# A minibinder at a helical patch of a Bacillus DUF3990 protein

The starting design was a 69-residue minibinder that held its first and fourth helices against a short, mostly helical stretch of its target, a DUF3990 domain-containing protein from Bacillus.

Target sequence: MNIKFNSQHYLYHGTIDLYGDLIEQNGIRIIQRTDNGVDFGAGFYLSSHDTELAVRTAIRRTEKTPPPSDEMLKLLGMSRMEFLVKRNNEGFKPVVLKFQINDYEAWNVKKHLQFCIDDEEWQKHVWKWRRRNGAPQIDTTFGPVADNGLRGASHVDILAIQNANQIAIHNQETADLLNLLEVKPC

Starting design: DRRIDRRDRRLFDAILDHLLDKYGDIRRDPRRRERFIRYLYDAFLRLKNSPDFARLFDREAERFDRRHR

A model of the two together, with the target as the first chain:
């Protein structure tokens, strides 16, 4: 059941250049709460194996960039007004960040929750955490990416996007095990 | 309205949403909210091309809040 990572595994994160620059300068900073429902709860989300999902995510984020939380604005050193002006007048560029796990023994003993398929247990988990602002009490969650279009009446309405997996890192100690190798423009 | 393009309109709408959230007392009073929106629109037209727009516009919103409680 548990996927174990080794030196052959890279993790990718697609985002806007503003956030890529912040991560390059300060490292990953885990924000323990989210204002928007996300598939596995608050955390830093990456894709594995290749860049395809990360590239699509980066492009989508430049096309529609939601305003950041107050905590993110503090990390950026920007007022909300400054962010809105920059987004509107300059826009952002898509980037993909490539990470490697520094210490696989430390990584492998973390509490990993893994969904290998889009079964009912995965659906119940996504349903639960999309309606919560915090993070689960686990270190990572791995599983299929859920389609963003459905907020139906029950968990059975949660559908997976084909051939797309993600890992959410839910705390800073686990995120600190990742080493940034490159920031690449799309 | 007809004095700004769509890009400026999107910026103004985003800023207005932000400021109405920040100044909840103004948002909750329909008469004050209408005055605030008009005040901000006039300020936007004056300041939109200023190199220091973000700081100056925040100042205008703060001035309205202090003067109109």
């Amino acid at each position: 059941m548990n996927i174990k990572f080794n030196s052959q595994h890279y993790l990718y994160h697609g985002t806007i250049d503003l956030y890529g620059d912040l991560i390059e300068q300060n490292g990953i900073r885990i924000i323990q709460r989210t204002d928007n429902g996300v598939d596995f709860g608050a955390g830093f989300y990456l894709s594995s194996h290749d860049t395809e999902l990360a590239v699509r995510t980066a492009i989508r984020r430049t096309e529609k960039t939601p305003p950041p939380s107050d905590e993110m604005l503090k990390l950026l050193g920007m007022s909300r007004m400054e962010f809105l002006v920059k987004r509107n007048n300059e826009g952002f560029k898509p980037v993909v960040l490539k990470f490697q796990i520094n210490d696989y023994e430390a990584w492998n003993v973390k509490k990993h929750l893994q969904f290998c398929i889009d079964d009912e247990e995965w659906q119940k988990h996504v349903w639960k955490w999309r309606r919560r602002n915090g993070a689960p009490q686990i270190d990572t969650t791995f599983g299929p990416v859920a389609d963003n279009g459905l907020r139906g009446a029950s968990h059975v309405d949660i559908l997976a996007i084909q051939n797309a997996n993600q890992i959410a890192i839910h705390n800073q100690e686990t995120a600190d095990l990742l080493n940034l190798l490159e920031v690449k423009p799309c | 309205d007809r004095r700004i393009d769509r890009r400026d309109r999107r910026l103004f709408d985003a800023i207005l949403d932000h400021l109405l959230d920040k100044y909840g007392d103004i948002r909750r009073d329909p008469r004050r909210r209408e005055r605030f929106i008009r005040y901000l629109y006039d300020a936007f037209l004056r300041l939109k091309n200023s190199p220091d727009f973000a700081r100056l516009f925040d100042r205008e919103a703060e001035r309205f809040d202090r003067r109109h409680r």

The target's Met81 lay among the binder's Ile15 and Leu19, from helix 1, and Ala54, Phe57 and Asp58, from helix 4. Nearby, binder Leu11 and His18 rested on target Leu84, and binder Phe53 on target Val85. At one end, binder Arg7 formed hydrogen bonds with target Asn88 and Asn89.

All structures and effects described here were computed, with each design judged at its modelled interface, and none was measured. Each mutant was made from the template, the best design up to that point, and compared with it. Substitutions are always in the binder.

## 1. Ala54→Ile and Asp58→Arg

Both original residues lay against the target's Met81, and Ala54 also met Glu82. The pair of substitutions was predicted to destabilize the complex severely, and the template was kept. The mutant could not be placed reliably on the target. A branched isoleucine may have been too large for the space filled by a methyl group, though the longer, oppositely charged arginine could equally have been responsible.

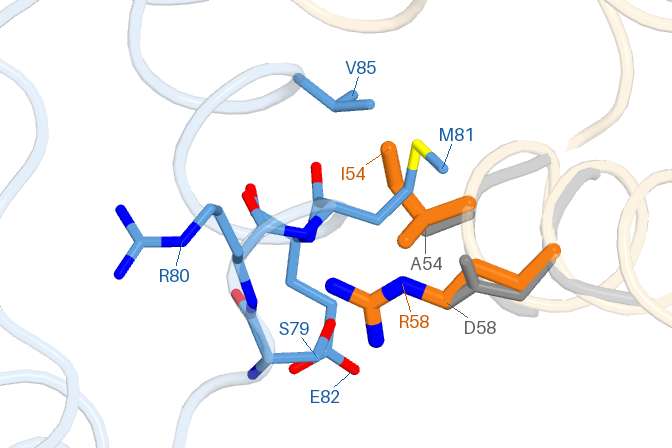
Ala54→Ile and Asp58→Arg overlaid on the template's pose near target Met81, Glu82 and Val85, with old side chains gray, new ones orange and target residues blue. These views use one predicted model apiece and draw its polar contacts as dashes; some don't hold up in repeat predictions, and the text doesn't count them.

## 2. His18→Ser and Ala54→Ile

Isoleucine again replaced the alanine beside the target's Met81 and Glu82, while serine replaced a histidine that leaned on target Arg80 and Leu84. Predicted affinity was much lower. No dependable binding arrangement emerged. Serine probably left uncovered the surface that the histidine ring had shielded, and crowding at position 54 remained a possibility.

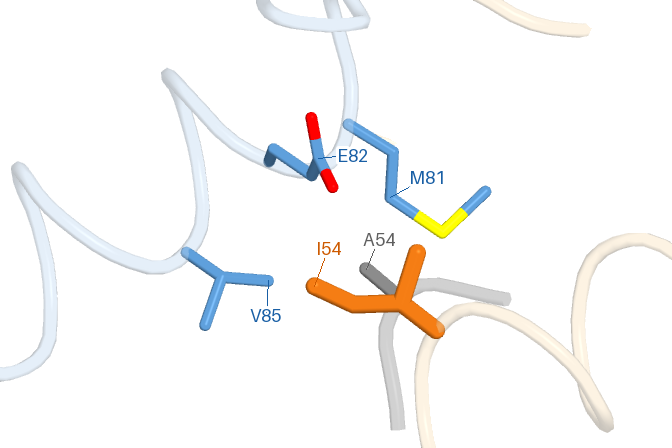
Ala54→Ile beside target Met81, Glu82 and Val85.

## 3. Asp5→Thr, Ile15→Val and Asn49→Asp

Ile15 touched the target's Met81, whereas Asp5 and Asn49 sat in loops with no lasting hold on the target. Together the substitutions were expected to help, and this mutant became the template.

Val15 kept the contact with Met81 and also met target Leu84, while the loop residues stayed clear of the interface. A shorter nonpolar side chain may have let helix 1 settle more comfortably, but an indirect contribution from the loops could not be excluded.

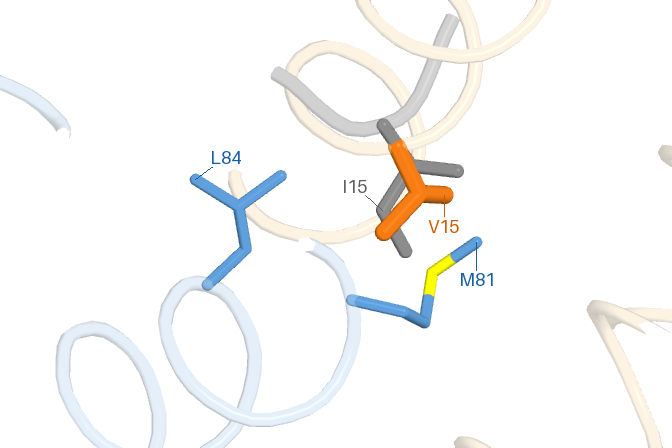
Ile15→Val with target Met81 and Leu84.

## 4. Leu11→Val and Phe57→Met

In the new template, Leu11 rested against the target's Val85 and Asn88, with its backbone hydrogen-bonded to Asn88. Phe57 lay on target Met81. The substitutions were expected to hurt badly, and the mutant's position on the target was uncertain. Both preserved nonpolar character, so shape was the likelier problem: valine has less reach than leucine, and methionine lacks the broad, rigid face of a phenyl ring.

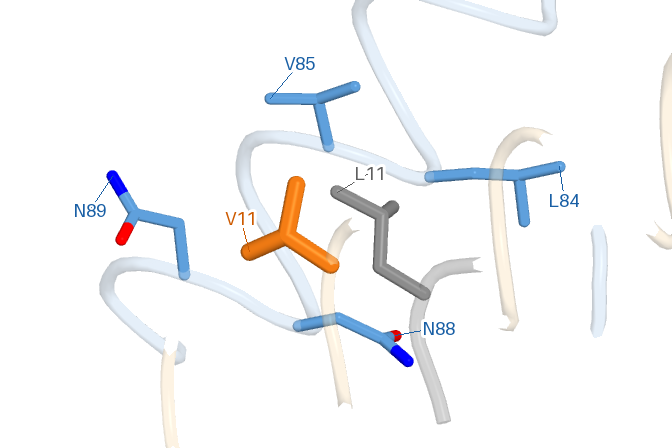
Leu11→Val near target Leu84, Val85, Asn88 and Asn89.

## 5. Arg7→Gln and Leu11→Ile

The backbones of both original residues hydrogen-bonded to the target's Asn88, and Leu11 also covered target Val85. For this mutant, predicted affinity fell steeply, and the model found no convincing way to dock it. Isoleucine matches leucine in size but branches closer to the backbone, which may have spoiled the fit. The loss of arginine's length and charge was another candidate.

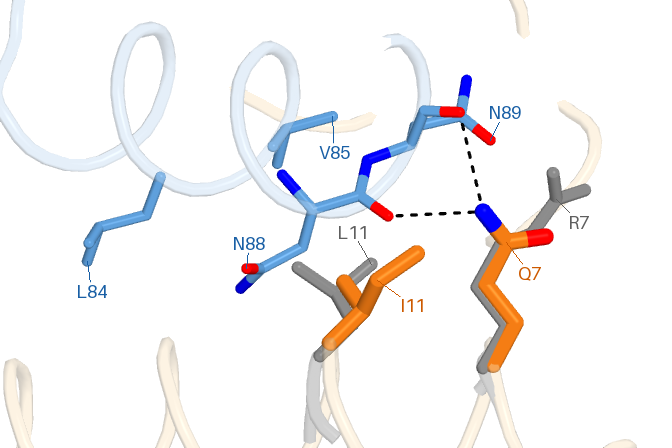
Leu11→Ile and Arg7→Gln near target Leu84, Val85, Asn88 and Asn89.

## 6. Arg7→Glu and Asp58→Glu

One substitution reversed the charge of Arg7, whose backbone bonded to the target's Asn88. The other lengthened the acidic side chain lying on target Met81. The combination was predicted to be strongly destabilizing.

Glu7 only grazed Asn88 and Asn89, without the hydrogen bond, and Glu58 scarcely met Met81. Binder Ala14 gained a contact with target Leu84. The binder had apparently shifted, loosening its hold at both substituted positions.

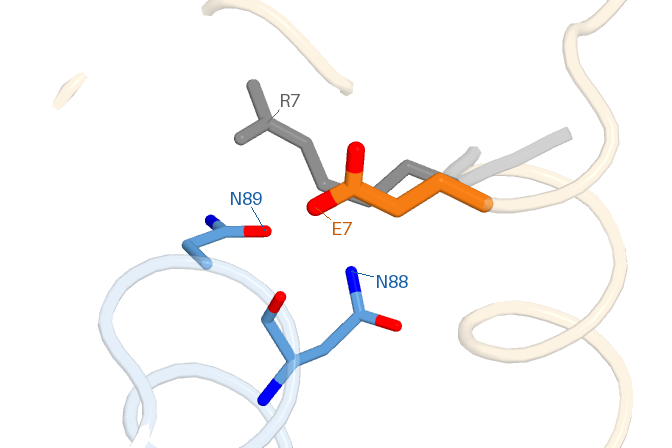
Arg7→Glu beside target Asn88 and Asn89.

## 7. Ala14→Ser and Leu19→Val

Ala14 only brushed the target's Leu84 and Arg87, while Leu19 formed part of the enclosure around target Met81. Predicted affinity was far below the template's.

Ser14 formed a hydrogen bond to Arg87, but Val19 almost lost touch with Met81. An exposed hydrogen bond competes with water and may have been poor compensation for lost nonpolar packing. Serine and valine are also less favorable in helices than the residues they replaced.

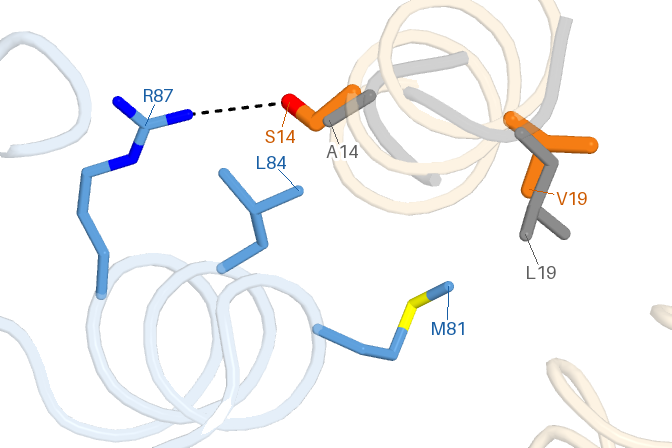
Ala14→Ser and Leu19→Val with target Met81, Leu84 and Arg87.

## 8. Ala14→Lys and Phe57→His

Lysine took the place of the alanine at the fringe of the target's Leu84 and Arg87, and histidine replaced the phenyl ring on target Met81. These substitutions were expected to hurt considerably, and no trustworthy complex was obtained. Lysine could have brought positive charge too close to Arg87, while the smaller, more polar histidine ring was probably a poorer partner for methionine.

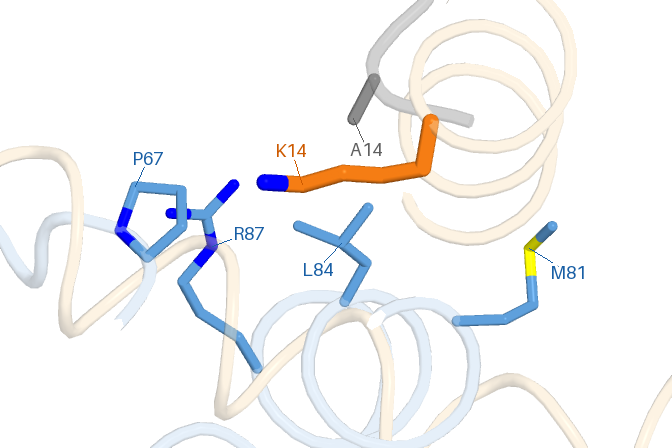
Ala14→Lys overlaid on the template's pose near target Pro67, Met81, Leu84 and Arg87.

## 9. Leu11→Ile and His18→Glu

Leu11 contacted the target's Val85 and Asn88, and His18 its Arg80 and Leu84. A large destabilization of the complex was predicted, with the binding mode left unresolved. Glutamate might in principle pair with Arg80, but it offers Leu84 little nonpolar surface. Since isoleucine at position 11 had also appeared in mutant 5, the glutamate was not necessarily the cause.

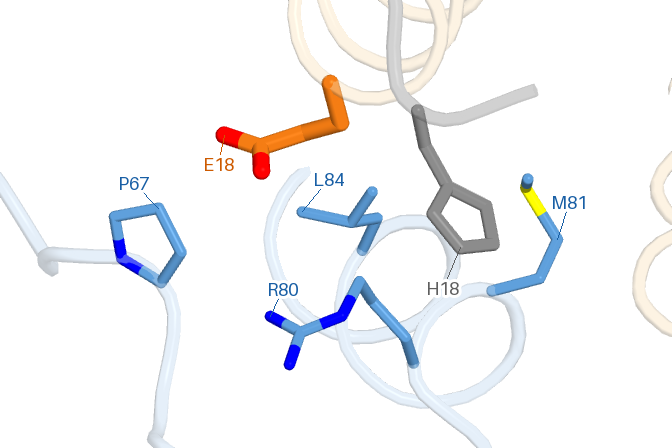
His18→Glu near target Pro67, Arg80, Met81 and Leu84.

## 10. Ile4→Leu and His18→Tyr

Ile4 was a loop residue without a persistent target contact, and His18 lay across the target's Arg80 and Leu84. Predicted affinity was higher, and the mutant was adopted as the template.

Tyr18 retained those partners and added target Met81, while Leu4 remained away from the interface. The larger ring could plausibly cover both the nonpolar residues and the aliphatic stem of Arg80. That made tyrosine the likelier source of the gain, although it was not tested alone.

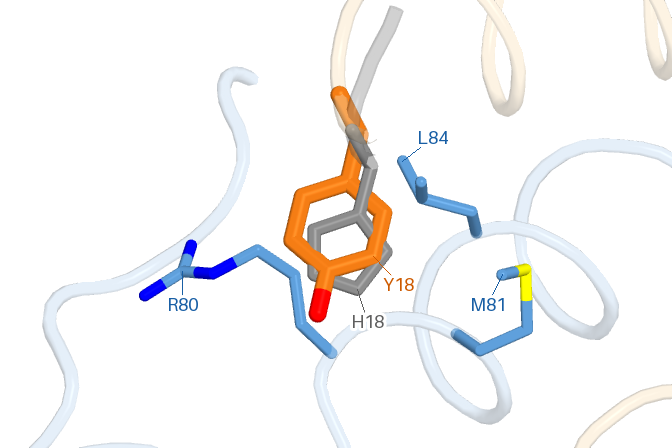
His18→Tyr with target Arg80, Met81 and Leu84.

## 11. Arg7→Lys and Tyr18→Leu

Arg7 now contacted the target's Asn89 and hydrogen-bonded to its backbone, besides bonding to Asn88. Tyr18 spanned target Arg80, Met81 and Leu84. The mutant's predicted affinity dropped sharply, so the template stood.

Lys7 preserved the hydrogen bonds and also pressed against Asn88, Leu18 touched the same residues as tyrosine, and binder Val15 lost its contact with Leu84. These modest differences did not explain so large an effect, although leucine may have covered the patch less closely than a flat ring.

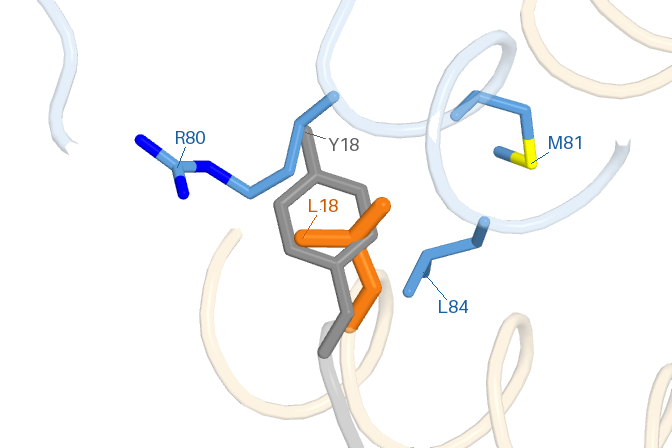
Tyr18→Leu with target Arg80, Met81 and Leu84.

## 12. Val15→Ala and Asp65→Tyr

Val15 touched the target's Met81 and Leu84, while Asp65, farther along helix 4, had no regular partner on the target. This pair was predicted to stabilize the complex and was carried forward in a new template.

Ala15 still met Met81 but gave up Leu84, which binder Leu11 now contacted. Tyr65 made no sustained contact. Alanine may have allowed a closer approach while favoring the helix, though an indirect effect of the tyrosine was also possible.

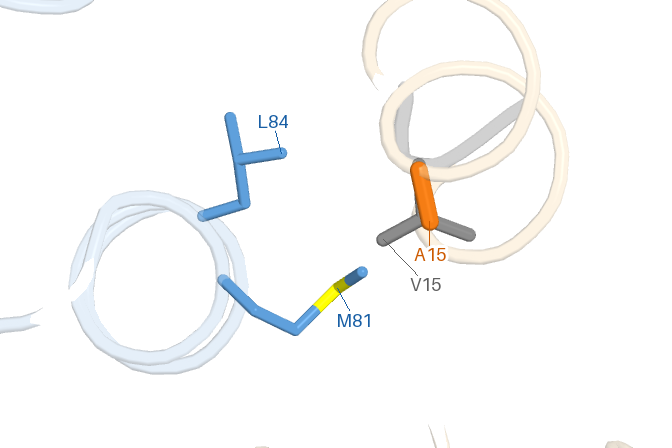
Val15→Ala beside target Met81 and Leu84.

## 13. Ala15→Glu and Asp58→Glu

Both original side chains bordered the target's Met81. Making them glutamates was expected to hurt greatly, and the mutant had no well-defined place on the target. A carboxylate at position 15 would probably have been partly buried against methionine, shedding water without gaining a charged partner. Glu58 had already lost most of its contact in mutant 6 and may have added to the cost.

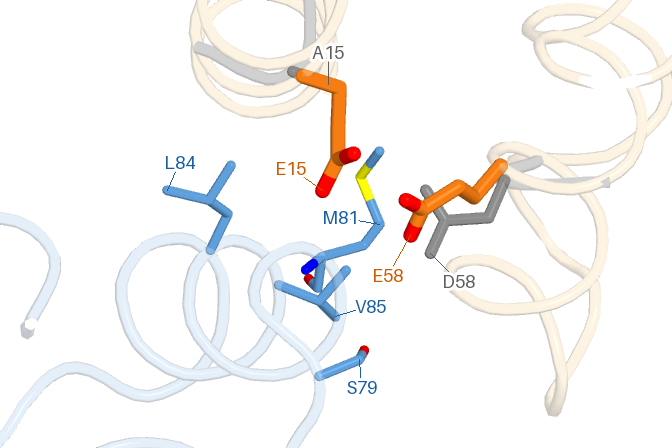
Ala15→Glu and Asp58→Glu overlaid on the template's pose near target Ser79, Met81, Leu84 and Val85.

## 14. Arg7→Met, Ala15→Gly and Ala54→Gly

Arg7 bonded through its backbone to the target's Asn88. Both alanines touched target Met81, and Ala54 also reached Glu82. With all three replaced, predicted affinity was far lower and the docking was unreliable. Glycine removes the contacting methyl group and makes a helix more flexible, so trimming may have gone too far, though the change at position 7 could also have contributed.

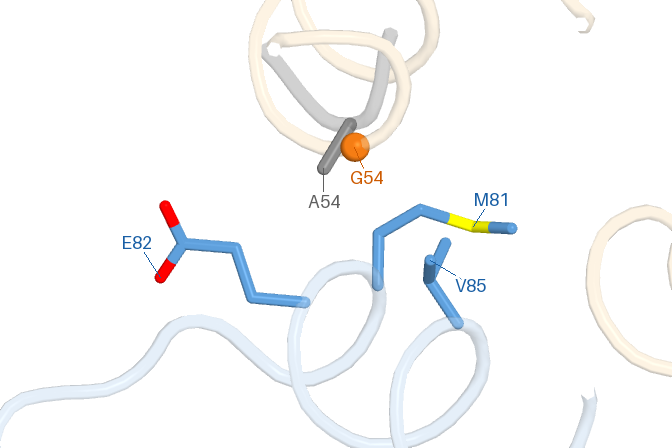
Ala54→Gly beside target Met81, Glu82 and Val85.

## 15. Arg10→Lys, Tyr18→Trp and Ala54→Ile

In this template, Arg10 hydrogen-bonded to both the side chain and the backbone of the target's Asn88. Tyr18 covered target Arg80, Met81 and Leu84, and Ala54 met Met81 and Glu82. The three substitutions were predicted to destabilize the complex markedly.

No credible bound structure resulted. Lysine cannot reproduce arginine's forked hydrogen-bonding group, and tryptophan may have been too bulky. Ile54, shared with mutants 1 and 2, prevented any firm conclusion about either.

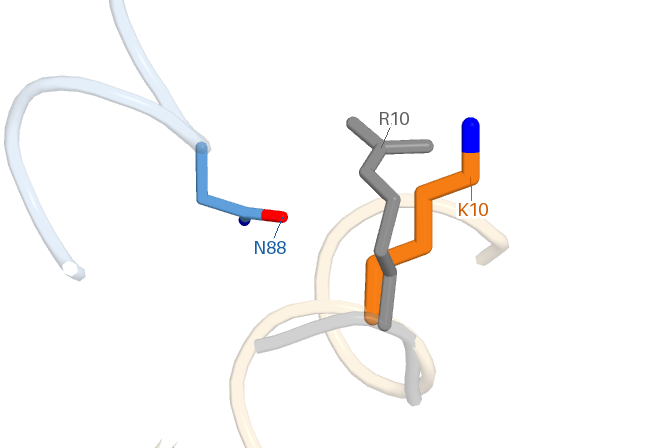
Arg10→Lys overlaid on the template's pose beside target Asn88.

## 16. Arg7→Ser, Leu11→Glu and Ala15→Leu

These positions ran along helix 1, where Arg7 bonded to the target's Asn88, Leu11 lay on its Leu84, Val85 and Asn88, and Ala15 faced its Met81. The set was expected to hurt substantially, and the modelled placement was doubtful. Glutamate would have put a charge against a largely nonpolar surface, while leucine may have crowded a position where alanine had sufficed.

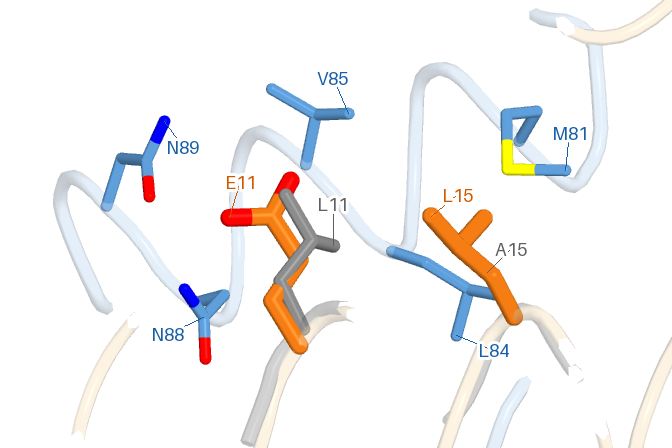
Leu11→Glu and Ala15→Leu overlaid on the template's pose near target Met81, Leu84, Val85 and Asn88.

## 17. Arg7→Tyr, Ala14→Leu and Asp58→Glu

Arg7 held the target's Asn88 through its backbone, Ala14 skimmed target Leu84 and Arg87, and Asp58 adjoined target Met81. Predicted affinity was much lower than the template's. With no reliable complex to inspect, the cause stayed open. Leucine may have overfilled a narrow gap, but replacing Arg7 and introducing Glu58 had each accompanied earlier predicted losses.

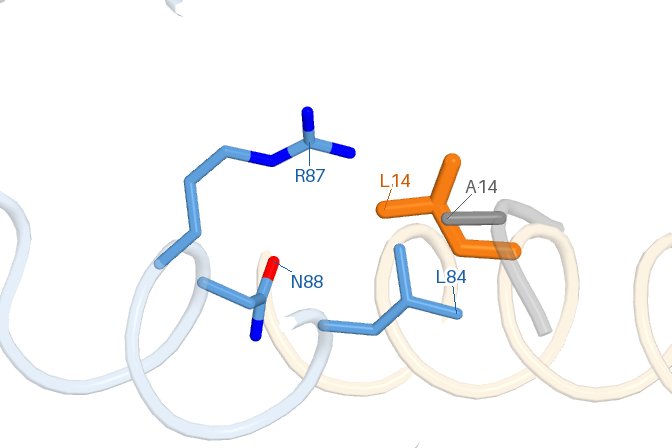
Ala14→Leu near target Leu84, Arg87 and Asn88.

## 18. Arg10→Leu, Leu11→Val and Tyr18→Ile

Arg10 supplied hydrogen bonds to the target's Asn88, Leu11 contacted target Leu84, Val85 and Asn88, and Tyr18 lay over target Arg80, Met81 and Leu84. The substitutions were predicted to destabilize the complex heavily, and the template was retained. The mutant did not settle into a clear binding mode. Leucine's side chain cannot form hydrogen bonds, and the two β-branched residues probably fitted less well than those they displaced.

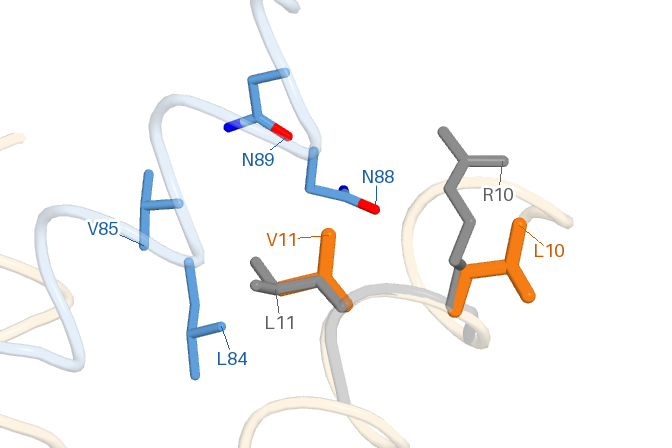
Leu11→Val and Arg10→Leu overlaid on the template's pose near target Leu84, Val85, Asn88 and Asn89.

## The final design and the target's preferences

Mutant 12 was the best design overall, with a confidently modelled interface and a predicted affinity far higher than the starting design's. It carried Ile4→Leu, Asp5→Thr, Ile15→Ala, His18→Tyr, Asn49→Asp and Asp65→Tyr, of which only the substitutions at positions 15 and 18 lay at the interface.

Final design: DRRLTRRDRRLFDAALDYLLDKYGDIRRDPRRRERFIRYLYDAFLRLKDSPDFARLFDREAERFYRRHR

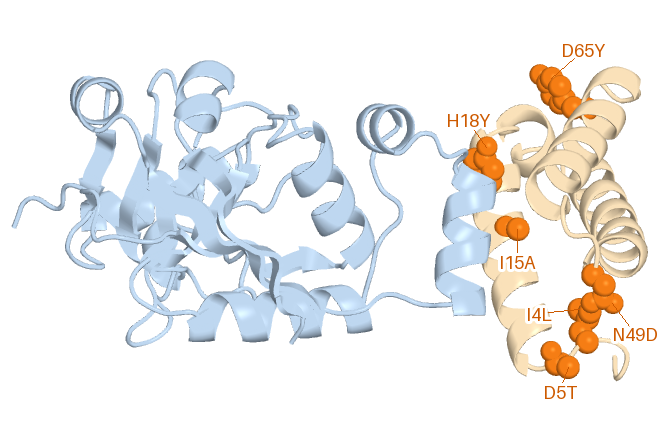
The whole final complex, with the target pale blue, the binder pale orange and side chains that differ from the start as orange spheres.

Every mutant combined substitutions, so preferences at single positions remained inferences. The predictions favored a close, mostly nonpolar enclosure for the target's Met81: small alanines at binder positions 15 and 54, leucine at 19, phenylalanine at 57 and the short aspartate at 58. They favored tyrosine at 18 across target Arg80, Met81 and Leu84, leucine at 11 against target Leu84, Val85 and Asn88, and a small alanine at 14. Binder Phe53 covered target Val85 but was never varied. At the polar end, they favored keeping binder Arg7 and Arg10, which hydrogen-bonded to target Asn88.

The predictions argued against β-branched residues at binder positions 11, 19 and 54, glycine in place of the contacting alanines, glutamate at 11, 15, 18 or 58, and loss of the aromatic ring at 18 or 57. Even conservative replacements often accompanied large predicted losses, suggesting that this small patch needed the right side-chain shape as much as the right chemistry.